# Side-chain swaps in a nanobody against a DUF2187 domain-containing protein

## The covered surface and the starting design

The surface covered by the binder is a mixed one: a short helical stretch with an exposed aromatic ring, a neighboring strand edge with greasy side chains, and a polar rim that carries a positive charge. It belongs to a DUF2187 domain-containing protein from *Vagococcus entomophilus*. The binder is a nanobody. Structures and binding effects alike are computed, taken from a prediction model's assessment of the interface; none is measured.

Target sequence: MNDSNPTPSETGRLFAPGTHVTFNLHGSIESGTITKQLTNAAIVHIDACSSNKELIFNTNGQTVINYHRLKLTCS

Starting nanobody sequence: QVQLVETGGGSVQAGDSLTLSCAASERTDNISNVGWYRQVPGKEREPVAALVIALGTTNYADSVEGRFTISRDNAKNTMYLRMSSLKPEDTAVYYCAAFPDPESDYYPAYWGQGTQVTVSS

In silico complex, binder last:
Amino acid sequence: MNDSNPTPSETGRLFAPGTHVTFNLHGSIESGTITKQLTNAAIVHIDACSSNKELIFNTNGQTVINYHRLKLTCS
Amino acid sequence: QVQLVETGGGSVQAGDSLTLSCAASERTDNISNVGWYRQVPGKEREPVAALVIALGTTNYADSVEGRFTISRDNAKNTMYLRMSSLKPEDTAVYYCAAFPDPESDYYPAYWGQGTQVTVSS
Repeated sequence: MNDSNPTPSETGRLFAPGTHVTFNLHGSIESGTITKQLTNAAIVHIDACSSNKELIFNTNGQTVINYHRLKLTCS
Repeated sequence: QVQLVETGGGSVQAGDSLTLSCAASERTDNISNVGWYRQVPGKEREPVAALVIALGTTNYADSVEGRFTISRDNAKNTMYLRMSSLKPEDTAVYYCAAFPDPESDYYPAYWGQGTQVTVSS
């Protein structure tokens, strides 16, 4: 596990922990919440739903997504 | 084109250990996570273990938690499943799988051809 606290890039400053986001993962639009900021990417908790159970298993519910692939949501 | 080959399957007795290997035919730099699945004839393939490469985190099916360990040797482009305390219920064909990085081309997951594990009581 990486427990360092890197400084996010300029783009990354938009994606503080707790921020809701959407992203495309393997051809499907997923949603989730930022849990940790890295320099150029964030660790994202992926929202579980009936259609993505295998994805949740394969990722243990978390993945790393480059900031450029994240979109903010206002909810 | 990546091809996965499983080895290490076989017949053992309950309580034994067995280690499966999964080798890729070429470098898999565009893979975000890897895993092991198993299938009993007449049932759907089920997930057994998963490893997220970037985070080093693992997940296991409840039925194998504490008994199976997934690992990877990046230098050898090889993934492993160490199975201990095997039970007859673990009898299945075991498949390795690799899933593409979201930023790369989205091809279907890469699957091996499977290796049989048989556990006798």

In the starting model, framework residues Y37 and P47 meet the helical stretch: Y37 hydrogen-bonds to target E54 and N58, and P47 packs against target F57. In CDR2, A50 lies on target F57 and N58, V52 on T59, and L55 on Q62. N59 packs on target F57 and N60, and its side chain hydrogen-bonds to the backbone of F57. N33 in CDR1 and F99 in CDR3 both rest on target N58. Further along CDR3, P102 reaches target L25 and E103 reaches N66 and R69. This design is the first template.

## L to I at position 55, T to N at position 57, P to K at position 100

This mutant is expected to bind about as well as the template, which stays in place. In CDR2, I55 keeps the packing on target Q62 and adds I43, while N57 gains a side-chain hydrogen bond to the backbone of target T59. In CDR3, K100 loses the backbone hydrogen bond that P100 makes to target H26. The whole pose also shifts, costing Y37 its packing on target E54 and P102 its contact with target L25. Gains and losses plausibly offset each other.

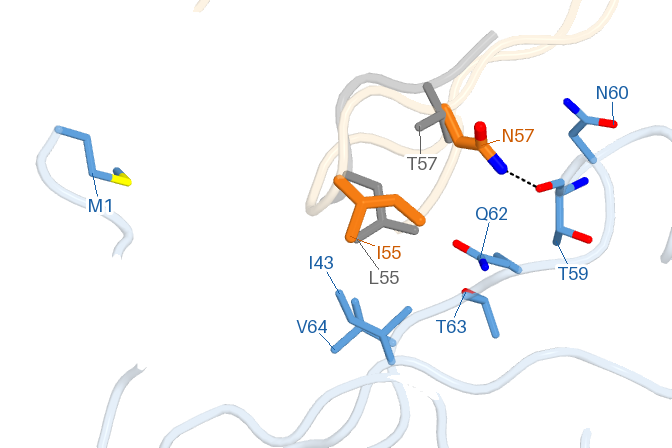
L to I at position 55 and T to N at position 57, with the old side chains gray, the new ones orange and target residues, including I43, T59 and Q62, blue. Dashes in these pictures mark polar contacts in a single prediction; the discussion ignores those that don't recur across predictions.

## Y to L at position 106

The predicted effect is neutral, and the template is unchanged. Y106, late in CDR3, only grazes target G27, and L106 makes no lasting contact at all. The likely reason is simple: a side chain that contributes little can be replaced at little cost.

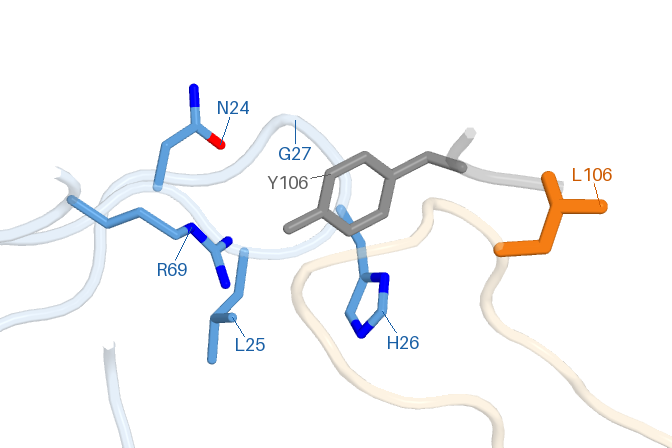
Y to L at position 106, shown with target L25, H26, G27 and R69.

## L to Q at position 55, F to Y at position 99, E to D at position 103

Together these swaps are disfavored by the calculation, and the template stands. They replace the packing of L55 on target Q62, of F99 on target N58, and of E103 on target N66 and R69. The model finds no reliable placement for the mutant, so its new contacts cannot be read. Q55 and Y99 both bring polarity to side chains that had been purely nonpolar, which may contribute, but the three effects cannot be separated.

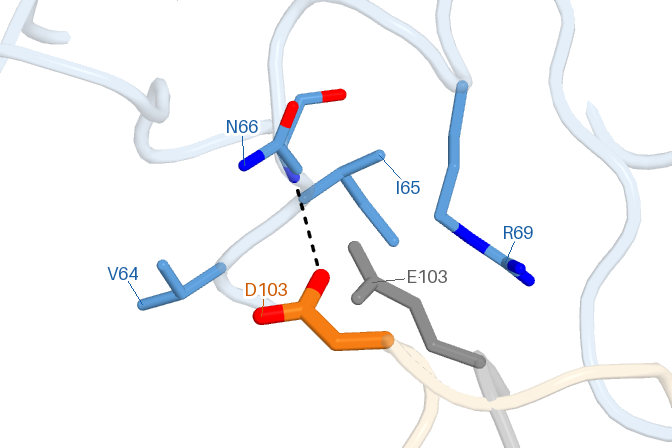
E to D at position 103, shown with target V64, I65, N66 and R69.

## F to W at position 99

This mutant is expected to be a stronger binder, and W99 enters the template. F99 in CDR3 packs on target N58; W99 keeps that contact and extends to target H26. As the only swap made, it takes the credit. The larger aromatic surface of tryptophan probably explains the gain.

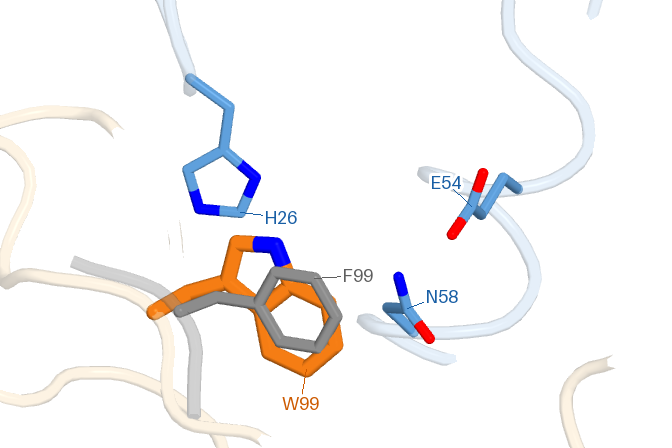
F to W at position 99, shown with target H26, E54 and N58.

## N to H at position 33, E to D at position 103, Y to S at position 107

The calculation sees no real difference from the template, which is retained. In CDR1, N33 hydrogen-bonds to the backbone of target N58, whereas H33 only packs there. In CDR3, D103 exchanges packing on target N66 for a hydrogen bond to it and a salt bridge with R69, and S107 gives up the contact of Y107 with target G27. P100 also regains its backbone hydrogen bond to target H26. The new charge pairing may be balanced by what is lost elsewhere.

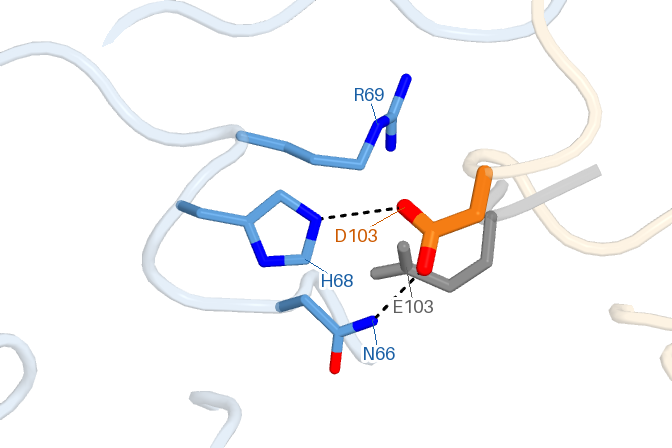
E to D at position 103, shown with target N66, H68 and R69.

## A to N at position 50, P to I at position 102, Y to T at position 107

The predicted effect is strongly negative, so the template does not change. N50 in CDR2 keeps the packing of A50 on target F57 and N58 and even adds a side-chain hydrogen bond to the backbone of N58. In CDR3, however, I102 holds only target L25, losing I65 and the backbone hydrogen bond of P102 to R69, and T107 loses the packing on G27. The pose moves, and L55 and W99 let go of target V64 and H26. This wider loss of contact is the likely cause, though no single swap can be blamed.

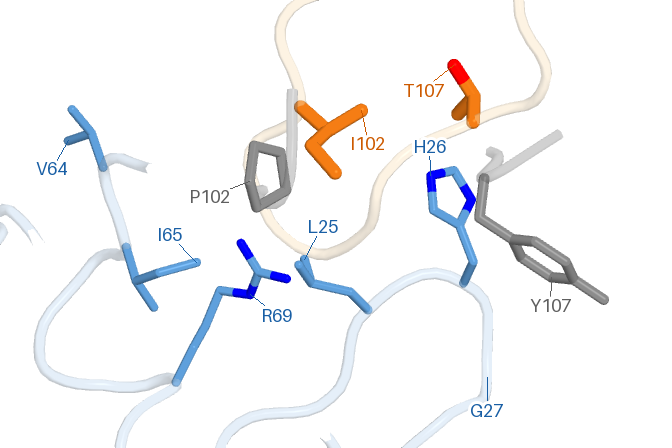
P to I at position 102 and Y to T at position 107, shown with target L25, H26, G27, V64, I65 and R69.

## S to T at position 32, L to F at position 55

This mutant is expected to be a much weaker binder, and the template remains. S32 in CDR1 merely brushes target H26, and T32 has no steady partner. F55 in CDR2 touches the same target residues as L55: I43, Q62, T63 and V64. The one other recorded loss is the backbone hydrogen bond from T58 to target N60. These contacts do not account for so large a drop; the bulk of phenylalanine may strain the fit, but that is only a possibility.

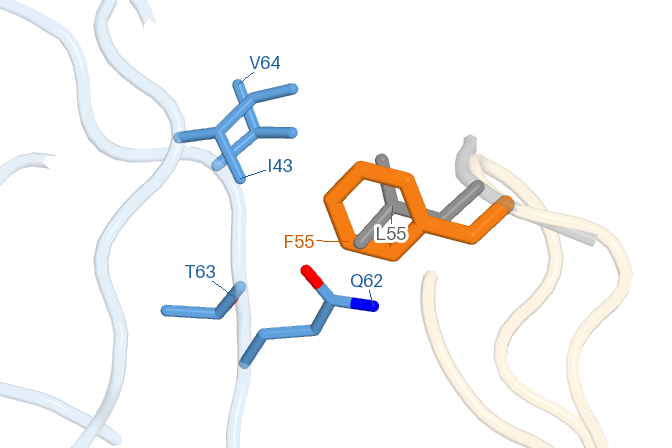
L to F at position 55, shown with target I43, Q62, T63 and V64.

## T to I at position 57, N to P at position 59

The pair is heavily disfavored by the calculation, leaving the template as it was. T57 has only light contact with target T59 and N60. N59 does more, packing on target F57 and N60 and hydrogen-bonding to the backbone of F57. The mutant has no dependable modelled pose. Proline's side chain cannot form that hydrogen bond, a plausible part of the loss, although the swap at 57 was made at the same time.

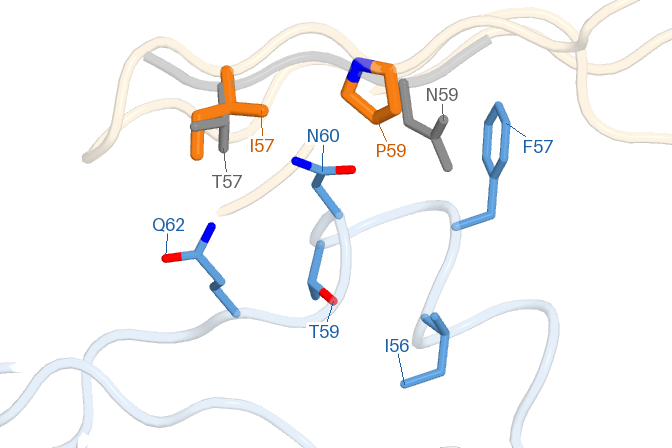
N to P at position 59 and T to I at position 57, shown with target I56, F57, T59, N60 and Q62.

## A to T at position 54, L to I at position 55, P to Y at position 102

A large predicted loss follows, and the template is kept. T54 touches target V64 as faintly as A54 does. I55 keeps I43 and Q62 but drops T63 and V64. Y102 reaches target L25, H26 and R69, yet gives up I65 and the backbone hydrogen bond to R69. Thinner packing by I55 may matter here, but the swaps cannot be told apart.

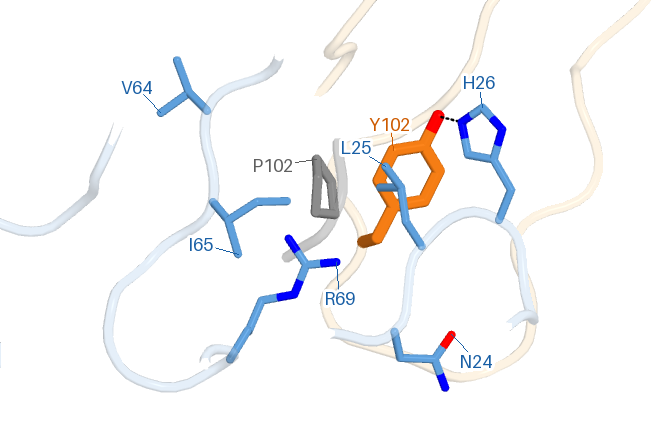
P to Y at position 102, shown with target N24, L25, H26, V64, I65 and R69.

## V to S at position 52, A to V at position 54, N to D at position 59

This CDR2 mutant is expected to bind far more weakly than the template, which holds its place. In the template, V52 packs on target T59, A54 lightly touches V64, and N59 makes its contacts with F57 and N60. What replaces them is unclear, since the mutant's pose cannot be trusted. S52 offers less nonpolar surface than valine, one possible contributor among three.

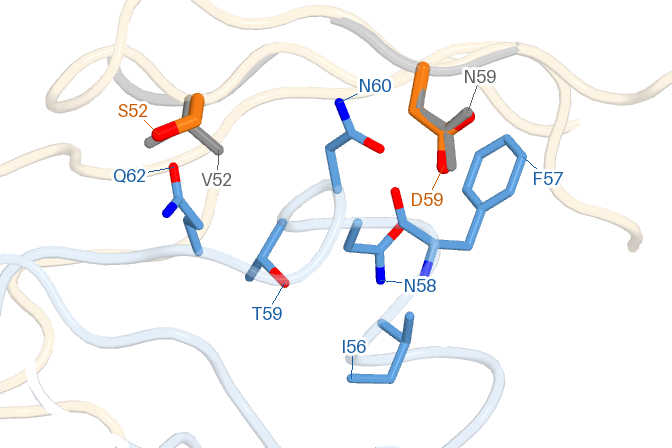
V to S at position 52 and N to D at position 59, laid onto the earlier design's pose, with target I56, F57, N58, T59, N60 and Q62.

## S to D at position 32, N to T at position 33

The two CDR1 swaps are favored by the calculation, and both join the template. S32 barely meets target H26, while D32 hydrogen-bonds to H26 and T63. T33 gives up the hydrogen bond of N33 to the backbone of target N58, but hydrogen-bonds to H26 and packs on H26 and N58. Elsewhere, V52 gains packing on T63 and D101 a salt bridge with R69, while T58 loses its backbone hydrogen bond to N60. The added polar contacts around H26 probably help; the share of each swap is unknown.

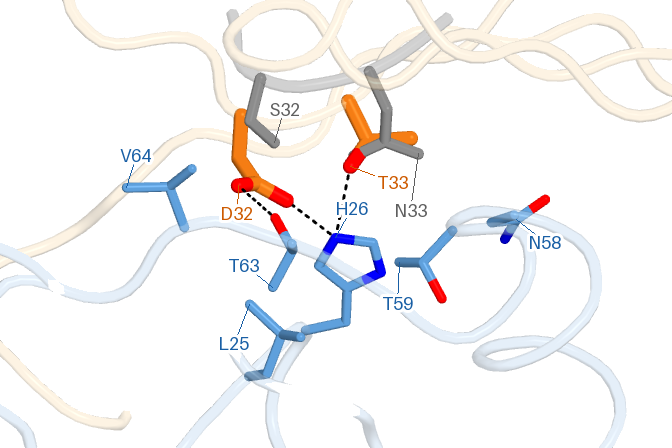
S to D at position 32 and N to T at position 33, shown with target L25, H26, N58, T59, T63 and V64.

## D to G at position 32, N to H at position 59

The predicted effect is negative and large, so D32 and N59 stay in the template. D32 hydrogen-bonds to target H26 and T63, and N59 to the backbone of F57. No believable pose emerges for the mutant. Glycine has no side chain with which to replace the bonds of D32, but H59 may be equally responsible.

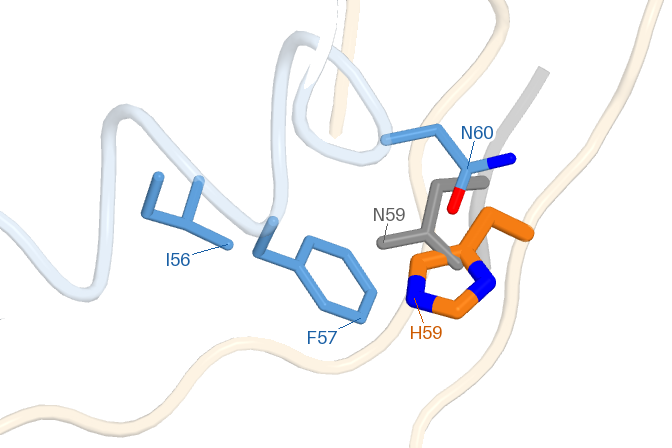
N to H at position 59, shown with target I56, F57 and N60.

## E to D at position 103, S to T at position 104, D to G at position 105

This mutant is expected to be a stronger binder, and all three CDR3 swaps are carried forward. None of the original residues has a steady target contact in the current template. D103 now packs on target R69 and forms a salt bridge with it, while T104 and G105 touch nothing lasting. In exchange, D101 loses its own salt bridge with R69, and D32 its hydrogen bond to T63. The new charge pairing is a reasonable explanation, but T104 and G105 could help indirectly.

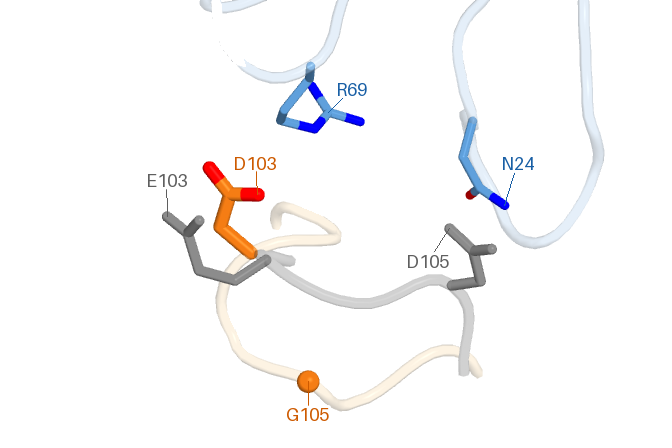
E to D at position 103 and D to G at position 105, shown with target N24 and R69.

## N to R at position 59, D to E at position 103

The combination is disfavored by the calculation, and the template is unaltered. R59 still packs on target F57 and N60 but lacks the hydrogen bond to the backbone of F57. E103 packs on target N66 and R69 without the salt bridge of D103. Either lost polar contact could explain the result.

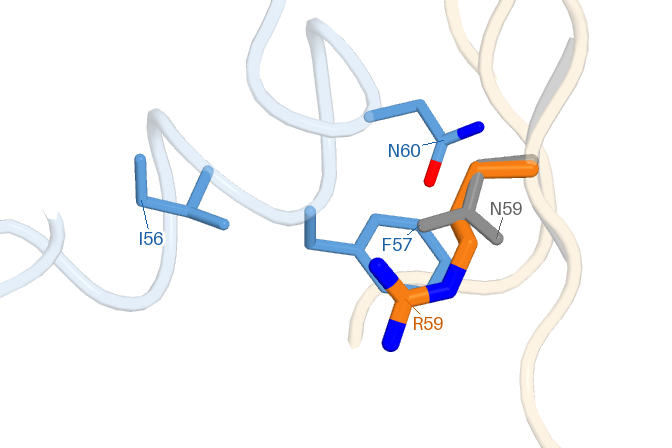
N to R at position 59, shown with target I56, F57 and N60.

## N to K at position 59

Made alone, this swap is expected to give a weaker binder, and N59 remains in the template. K59 keeps the packing on target F57 and N60 and loses only the hydrogen bond to the backbone of F57. That missing bond is the likeliest reason.

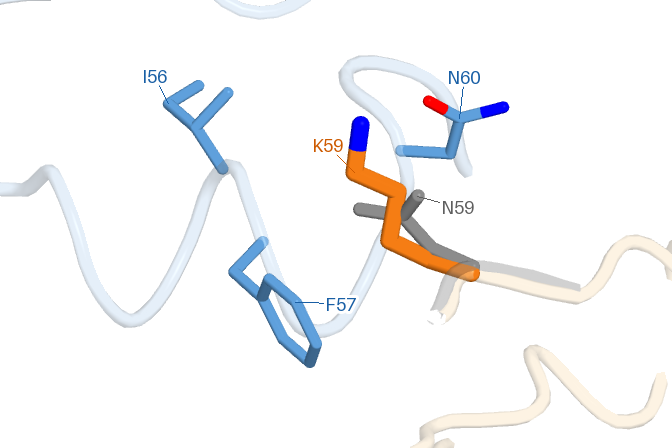
N to K at position 59, shown with target I56, F57 and N60.

## A to M at position 54, L to P at position 55, N to H at position 59

A much weaker binder is predicted, and the template is not replaced. A54 packs on target V64, L55 on I43, Q62, T63 and V64, and N59 on F57 and N60. The model cannot place the mutant convincingly. Proline is smaller than leucine and may cover less of the greasy patch, but the three swaps are inseparable.

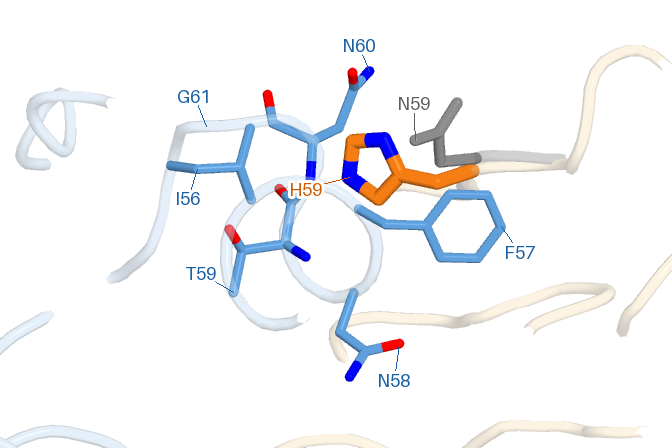
N to H at position 59, laid onto the earlier design's pose, with target I56, F57, N58, T59, N60 and G61.

## The final design

The best design is the last template, which differs from the start by S32D, N33T, F99W, E103D, S104T and D105G. It is expected to be a far stronger binder than the starting nanobody, though the model is only moderately confident in the interface.

Final nanobody sequence: QVQLVETGGGSVQAGDSLTLSCAASERTDNIDTVGWYRQVPGKEREPVAALVIALGTTNYADSVEGRFTISRDNAKNTMYLRMSSLKPEDTAVYYCAAWPDPDTGYYPAYWGQGTQVTVSS

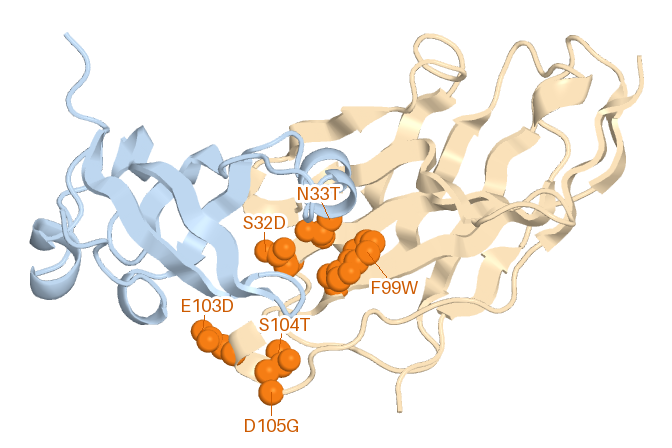
The whole final complex, with the target pale blue, the binder pale orange and the side chains that differ from the start as orange spheres.

## What this target wants from a binder

The predictions favor asparagine at binder position 59, where it can pack on target F57 and N60 and hydrogen-bond to the F57 backbone. Lysine alone weakens the predicted binding, and proline, aspartate, histidine and arginine appear only in losing combinations.

Position 99 wants a broad aromatic: tryptophan, tested alone, is favored over phenylalanine beside target H26 and N58. Position 55 appears to want leucine against I43, Q62, T63 and V64. Isoleucine is neutral in one combination and strongly disfavored in another, while glutamine, phenylalanine and proline all sit in losing sets.

Near target H26, aspartate at 32 and threonine at 33 are favored as a pair. Aspartate at 103 suits the positive charge of R69, but its benefit depends on context: it is also present in a neutral and a losing combination. Proline at 102 is best left alone, as both replacements fall in strongly disfavored sets. Position 106 looks tolerant, at least of leucine.

The predictions therefore advise against giving up the N59 hydrogen bond, trimming or reshaping the leucine contact at 55, or changing several CDR2 contact residues at once.